# Design review: an antibody Fv against N-acetylmuramoyl-L-alanine amidase

The target was a bacterial N-acetylmuramoyl-L-alanine amidase.

Target sequence: MIPKRETTERVVVHFTGNGEEDMDSIRAEHEARGLPEVGFHFFIDAEGKLFMGRHQSRVGAHHPEFDAISIGVCVIGDRFFLNEEQELAMILLMDKLRADYPQAEKVNYVYRQPTG

Starting Fv, with heavy (HC) and light (LC) chains each numbered sequentially: VH: EVQLVESGAEVKKPGASVKVSCKASGYTFTVNFIHWVRQAPGQRLEWMGWIYPNRGITKYSQKFQDRVTITRDTSASTAYMELSSLRSEDTAIYYCARLDLVFREHGTPGPLPQIFYWGQGTLVTVSS VL: QSALTQPASVSGSPGQSITISCTGTSSDVGNLDTVSWFQQHPGKAPKLMLYDVSKRPSGVSSRFSGSKSGNTASLTISGLQAEDEADYYCSSKGRNFIMVFGGGTKLTVL

The two are predicted to dock like this:
Amino acid sequence: MIPKRETTERVVVHFTGNGEEDMDSIRAEHEARGLPEVGFHFFIDAEGKLFMGRHQSRVGAHHPEFDAISIGVCVIGDRFFLNEEQELAMILLMDKLRADYPQAEKVNYVYRQPTG
Amino acid sequence: EVQLVESGAEVKKPGASVKVSCKASGYTFTVNFIHWVRQAPGQRLEWMGWIYPNRGITKYSQKFQDRVTITRDTSASTAYMELSSLRSEDTAIYYCARLDLVFREHGTPGPLPQIFYWGQGTLVTVSS
Amino acid sequence: QSALTQPASVSGSPGQSITISCTGTSSDVGNLDTVSWFQQHPGKAPKLMLYDVSKRPSGVSSRFSGSKSGNTASLTISGLQAEDEADYYCSSKGRNFIMVFGGGTKLTVL
């Protein structure tokens, strides 16, 4: 029952930083908050592997202001200390998203806030 | 329809170089890997390297890294593989292959699906 | 040494089922979640038969199925036919999106 987005105006990239989070802990946090599924559309894990989360056509649960108009990406790592595999994965994902959503003119880079 | 069309067969002498082209159509060329794979007569498939066309980033097999150069022309949607210092054992069919990361379709959460599309192959014969 | 190991050959009679294995022997291939299977007739380019372990592209017969258990993926061909006689390769993604191929399996239909 998650609604579809009517438009995709931006991509919001969230970094977990130097914390102990991984994809499983984030999914568990979202389930504990009562979300029907994880709120991010894509993940890049610590080894640079690309994953799908919530279907990219649906409204996310990753950014209170932009959920209805954005793709949410979660990177397991620190924005300024990504390894080579993560940097390649980021390039690939962002280029693919720009091609698929040309109306997404803006990219935000933020650090994830696990508790609100 | 996704198509990868390679250049025609080549006959070369030892010590020469060969450059095989791979023209892509039916998809967004710049955001998909192009891999090069060869197969000598009666032998297994051998990965040579890839290029990511949007950035020109390459990765080469350790076996070929000193002799192979992979390039692209984004305006022509074409990738190229050049193999230098040819030897008789380089006689093989050279394939290009597209790796597609599929994430626009319905699916369950998990690793991104990967689909490969192959060119028709280019026979390169190296003989004295 | 290949990071993906296949038997060199398998054989079967028309109508039988056969299975070709593909075993990961290196951390370079991960857990085989991205295993693809290719069929190659002599003089032809490889044809994709299965991707992501068990998914069939459009136009591939349901006689071809795939599975994975641990670090071994399997291709099963049921109702074996003469035209199934070919070489079969497994492939998986390695680190940095490299392609890793098995050594190939020659299927003979007797």

All structures and changes in binding were computational predictions, and none was checked by experiment.

## 1. HC N32K

HC N32, in CDR-H1, grazed target K96. The lysine variant scored below the starting design and was dropped. HC K32 made no steady contact, and HC V31 lost its packing against target D95. A positive charge so near target K96 may have been repelled.

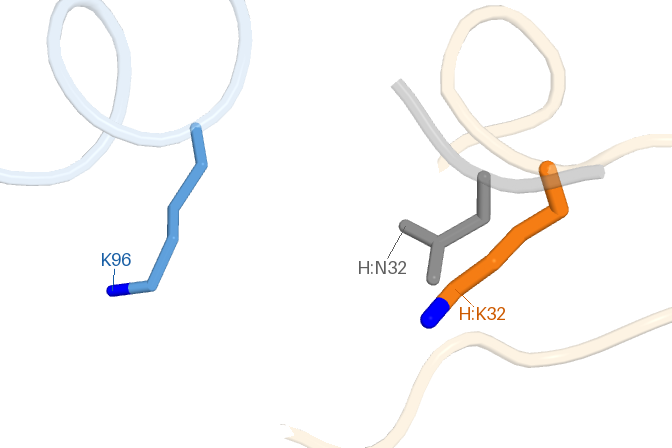
HC N32K near target K96, with the old side chain gray, the new one orange and the target blue. Dashes in these pictures mark polar contacts in a single prediction; the text goes by what most predictions agree on, which may be fewer bonds.

## 2. HC L112V

In CDR-H3, HC L112 shared a backbone hydrogen bond with target L50 and packed against L50 and M52. Predicted binding improved with valine, making this the best design so far. HC V112 kept the bond and contacted target L50 and F51, while HC N32 gained a hydrogen bond to target K96. Valine's preference for an extended backbone probably suited pairing with this target strand.

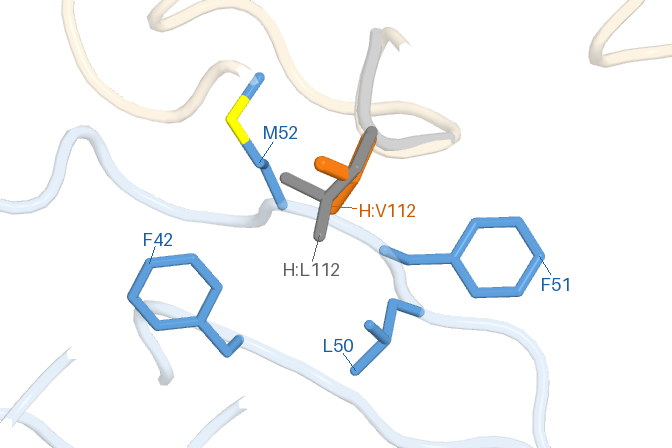
HC L112V with target F42, L50, F51 and M52.

## 3. LC F97I

LC F97, in CDR-L3, lay against target helix residues L88, A89 and L92. Isoleucine was strongly disfavored by the calculation. It reached only target L88, and the pose shifted. The broad aromatic ring was likely needed to span this hydrophobic patch.

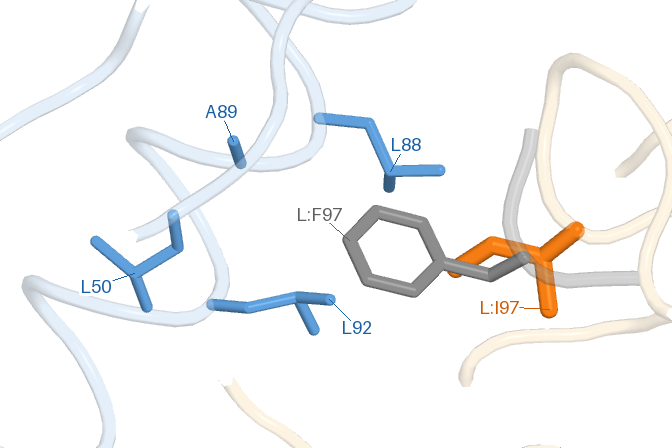
LC F97I with target L50, L88, A89 and L92.

## 4. HC F103Y/G107Y and LC N96H

In CDR-H3, HC F103 contacted target F42, L93 and K96, and HC G107 skimmed target G53 and H55. LC N96 rested on target L88. The variant scored far below the best design so far.

Both tyrosines settled on target M52, and LC H96 hydrogen-bonded to target E85. Salt bridges from HC K59 to target E84 and from LC R95 to target E85 disappeared. Lost packing and charge pairing may both have contributed, but no mutation was isolated.

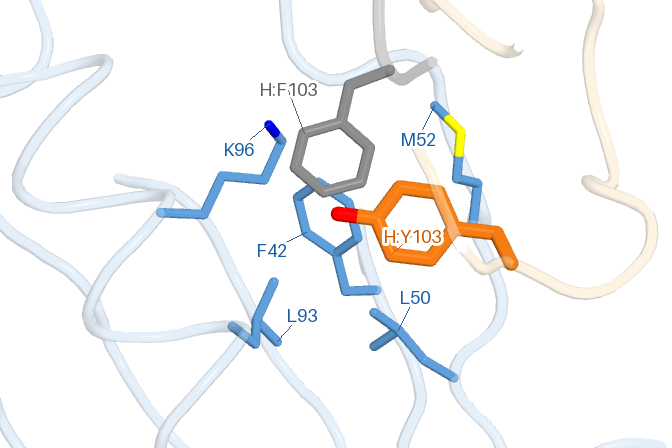
HC F103Y with target F42, M52, L93 and K96, the old binder overlaid on the new pose.

## 5. HC L101E/F103I and LC F97Q

HC L101, in CDR-H3, touched target L92 and K96. HC F103 met target F42, L93 and K96, and LC F97 covered target L88, A89 and L92. Predicted binding was sharply reduced, and the Fv could not be placed reliably. Polar side chains facing target L92 were a plausible cause, though the three effects could not be separated.

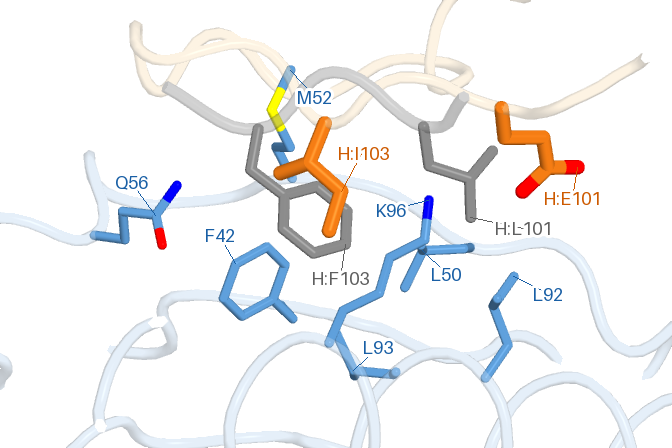
HC L101E/F103I with target F42, L50, L92, L93 and K96.

## 6. HC I57V

HC I57, in CDR-H2, made only marginal contact with target I91. Valine underperformed badly in silico. It had no steady contact, HC Y52 lost target I91, LC F97 lost target A89, and HC N32 lost its bond to target K96. The contacts did not explain why so small a mutation cost so much.

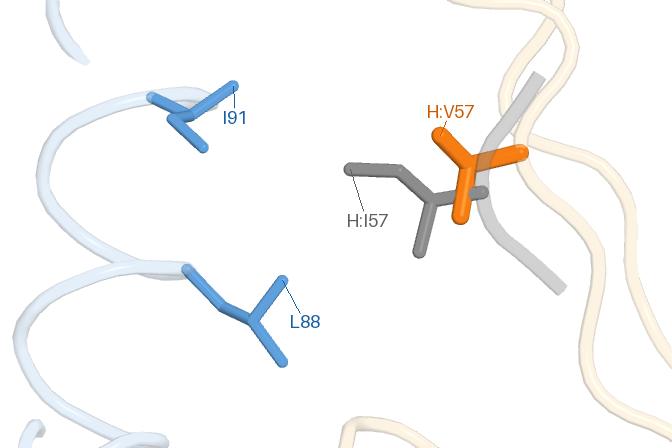
HC I57V with target L88 and I91.

## 7. HC P111Y

HC P111, in CDR-H3, sat against target F51. Tyrosine was predicted to be highly damaging. It packed against target F42 and L50 and formed a backbone bond with L50, while HC F103 lost target L93 and HC N32 and D100 lost their polar links to target K96. The new ring may have competed with HC F103 for space.

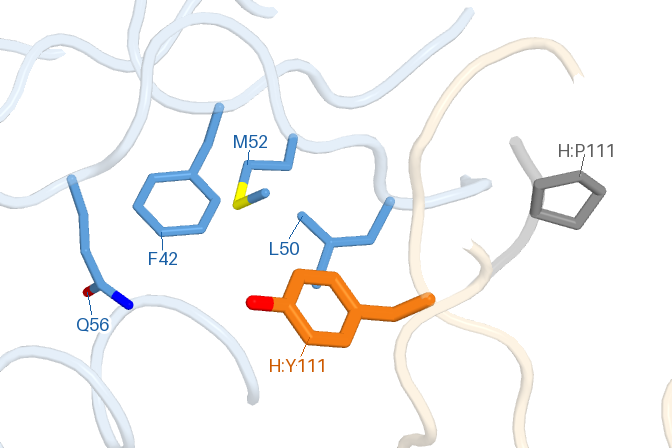
HC P111Y with target F42, L50, M52 and Q56, the old binder overlaid on the new pose.

## 8. HC F103I

This variant changed only HC F103, the ring against target F42, L93 and K96. It scored far below the best design so far. In a shifted pose, isoleucine contacted target F42, L50 and M52, all strand residues. The shorter side chain apparently could not bridge from the strands to the helix.

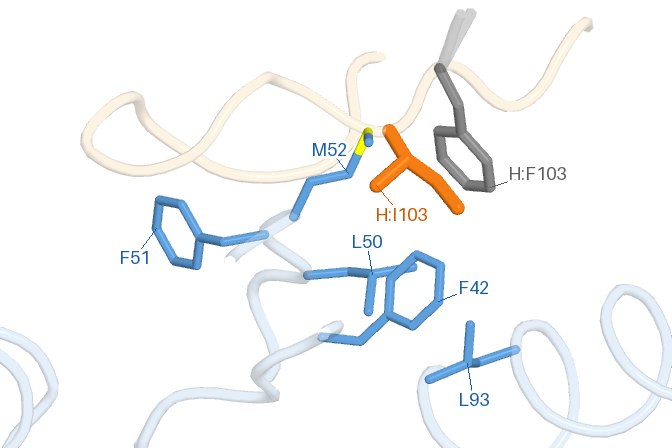
HC F103I with target F42, L50, M52 and L93, the old binder overlaid on the new pose.

## 9. HC G107W

HC G107 lay at the fringe of target G53 and H55. The calculation disfavored tryptophan here, although it packed along target M52, G53, R54 and H55. The contacts did not account for this, but fitting a bulky ring may have strained the loop.

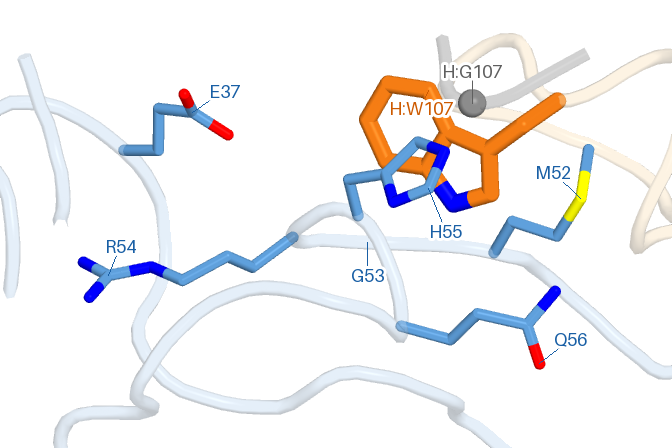
HC G107W with target M52, G53, R54 and H55.

## 10. HC F103L

Leucine replaced HC F103, which contacted target F42, L93 and K96. Predicted binding was greatly reduced. Leucine retained target F42 and K96 and added L50 and M52, but, like isoleucine, missed L93. This suggested that the ring's shape and reach mattered beyond hydrophobicity alone.

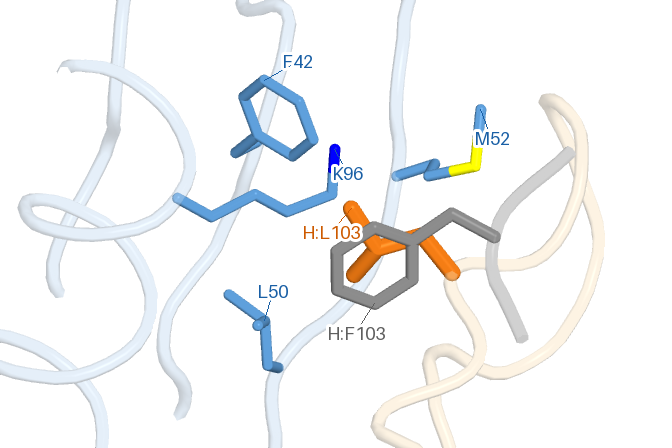
HC F103L with target F42, L50, M52 and K96, the old binder overlaid on the new pose.

## 11. HC Y52E and LC N31R/N96A

HC Y52, in CDR-H2, covered target I91, L92 and D95 and hydrogen-bonded to D95. LC N31, in CDR-L1, grazed target K49, and LC N96 touched target L88. The combination underperformed in silico.

HC E52 kept target I91 but sat near the like charge of target D95, which lost its bond to HC N54. LC R31 had no steady contact, and LC A96 made a backbone hydrogen bond with target E85. Repulsion between the acids was a likely contributor, though it was not tested alone.

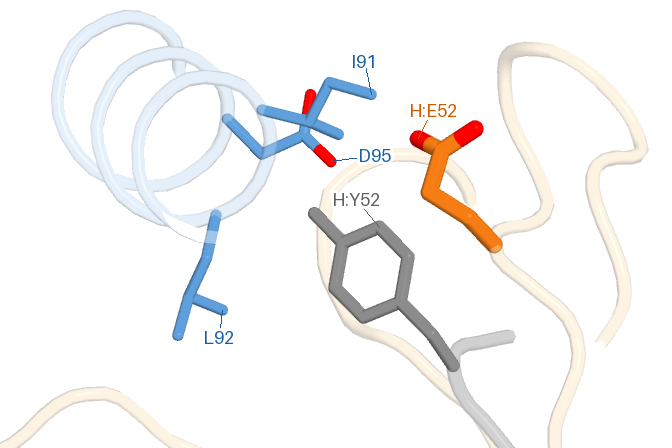
HC Y52E with target I91, L92 and D95.

## 12. HC I57Q/L101K and LC R95K

HC I57 brushed target I91, HC L101 packed against target L92 and K96, and LC R95 formed a salt bridge with target E85. Together the mutations were predicted to be severely damaging, and no dependable pose emerged. As in variant 5, a charge at HC 101 may have disrupted hydrophobic packing, but other mutations confounded both results.

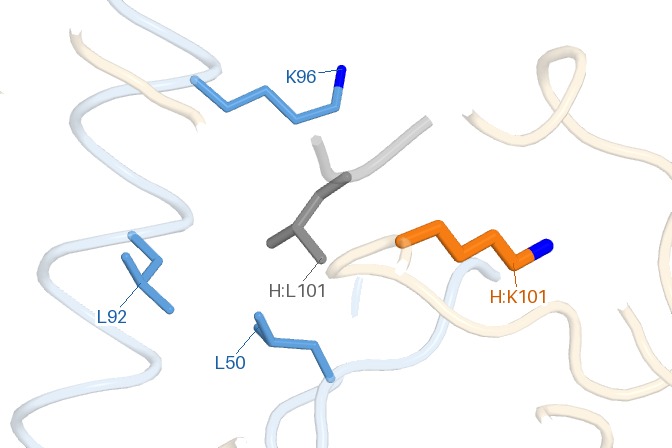
HC L101K with target L50, L92 and K96.

## 13. HC P109Q

HC P109, in CDR-H3, lightly touched target M52 and G53. Glutamine scored far below the best design so far. It found no steady partner, and the pose shifted, with the HC R104 backbone pairing with target M52. Proline probably mattered more for shaping the loop than for direct contact.

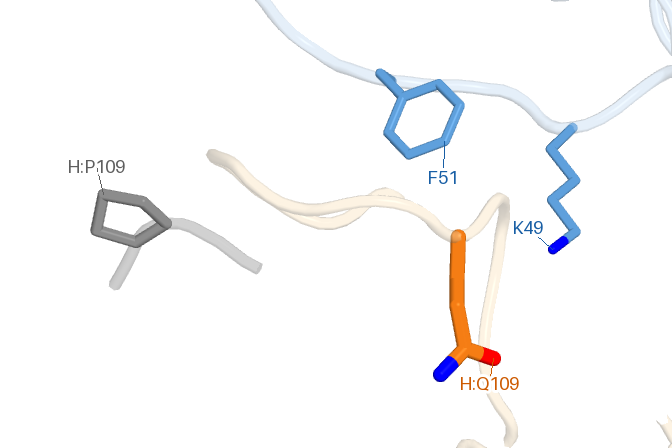
HC P109Q with target K49 and F51, the old binder overlaid on the new pose.

## 14. HC H106I

HC H106, in CDR-H3, just reached target M52. Isoleucine reduced predicted binding. It packed against target M23 and F43 and bonded to the M52 backbone, but the pose moved and target K96 lost its contacts with HC V31, N32 and D100. The new packing seemed to come at the expense of the helix contacts.

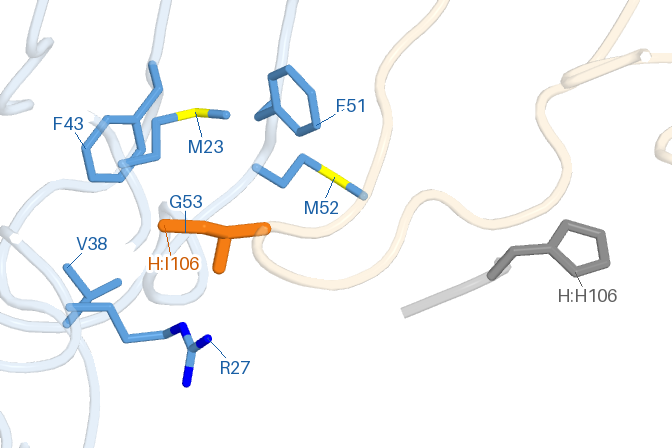
HC H106I with target M23, F43 and M52, the old binder overlaid on the new pose.

## 15. HC D100K/P111F/V112W

Within CDR-H3, HC D100 formed a salt bridge with target K96, HC P111 touched target F51, and HC V112 bonded to the target L50 backbone while contacting L50 and F51. The variant was disfavored by the calculation.

In the shifted pose, HC F111 met target L50, L92, L93 and K96, while HC K100 and W112 had no steady contacts. Charge reversal and lost strand pairing were both possible causes.

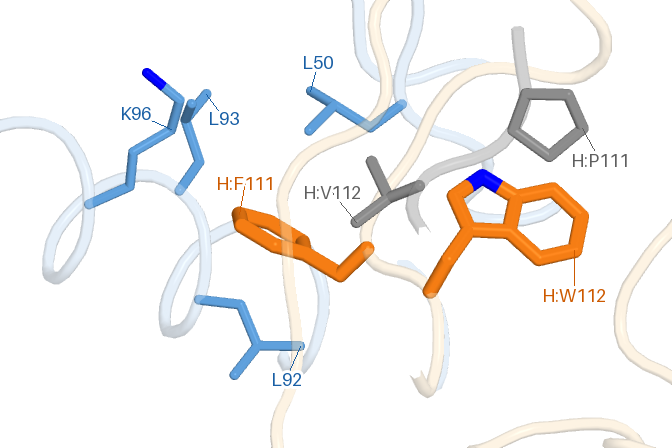
HC P111F/V112W with target L50, L92, L93 and K96, the old binder overlaid on the new pose.

## 16. HC F29P/G107E and LC I98A

HC F29, in CDR-H1, and LC I98, in CDR-L3, had no steady target contacts, while HC G107 skimmed target G53 and H55. The variant outperformed the best design so far in silico, and all three mutations were carried forward.

HC P29 and LC A98 still lacked steady contacts, and HC E107 only grazed target M52. Elsewhere, HC T30 gained target A99, HC V31 exchanged target D95 for L92, and LC K93 formed a salt bridge with target E85. HC N32 lost its bond to target K96, and HC Y52 lost target I91. The benefit probably arose indirectly through loop adjustments and could not be assigned to one mutation.

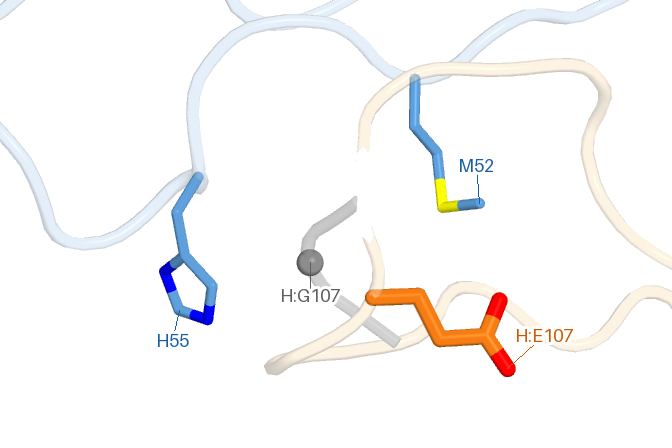
HC G107E with target M52 and H55.

## 17. HC F103L/V112I and LC R95Y

HC F103 contacted target F42, L93 and K96, HC V112 lay along target L50, F51 and M52, and LC R95 now only brushed target E85. The variant scored below the best design so far.

HC L103 touched target M52 and K96, HC I112 kept its backbone bond but lost target F51, and LC Y95 packed against target E84 and E85, hydrogen-bonding to E84. Given variant 10, losing the HC F103 ring was the likeliest cost.

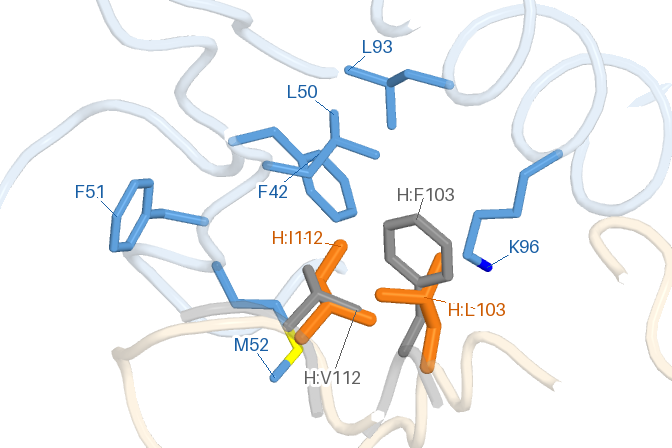
HC F103L/V112I with target F42, L50, F51, M52, L93 and K96.

## The resulting design

The overall best was variant 16, carrying HC F29P/G107E/V112 from the accepted mutations HC F29P/G107E/L112V, together with LC I98A. Its predicted binding was greatly improved over the start, and its interface was modelled with confidence.

Final sequence: VH: EVQLVESGAEVKKPGASVKVSCKASGYTPTVNFIHWVRQAPGQRLEWMGWIYPNRGITKYSQKFQDRVTITRDTSASTAYMELSSLRSEDTAIYYCARLDLVFREHETPGPVPQIFYWGQGTLVTVSS VL: QSALTQPASVSGSPGQSITISCTGTSSDVGNLDTVSWFQQHPGKAPKLMLYDVSKRPSGVSSRFSGSKSGNTASLTISGLQAEDEADYYCSSKGRNFAMVFGGGTKLTVL

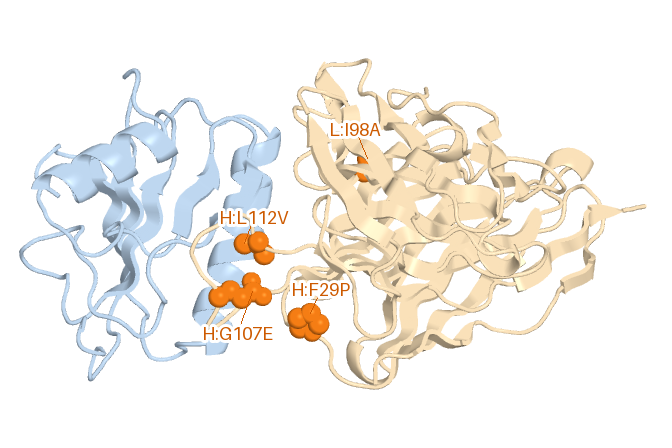
The whole final complex, with the target pale blue, the binder pale orange and side chains that differ from the start as orange spheres.

## What this target wants from a binder

The predictions favored holding the target's helix and neighboring strands together. Phenylalanine at HC 103 bridged target F42 and L93, and neither leucine nor isoleucine could stand in for it. HC G110 and V112 paired with the backbones of target M52 and L50, with valine preferred to leucine at HC 112. The prolines at HC 109 and 111 were best retained.

Along the helix, the favored design covered target L88 and L92 with aromatic rings from HC F33, W50 and Y52 and LC F97. Polar partners surrounded this patch: HC Y52, N54 and R55 for target D95, LC N96 for target E84, and LC K93 for target E85. On the strand, LC D33 paired with target K49.

The calculations argued against lysine at HC 32, tryptophan at HC 107, isoleucine at HC 106 or LC 97, and shortening HC I57. Less certainly, because they appeared only in combinations, an acid at HC 52, a base at HC 100 and either charge at HC 101 were also disfavored. Added hydrophobic contacts in CDR-H3 repeatedly failed to improve predicted binding, whereas the favored mutations preserved the aromatic core and the backbone pairing.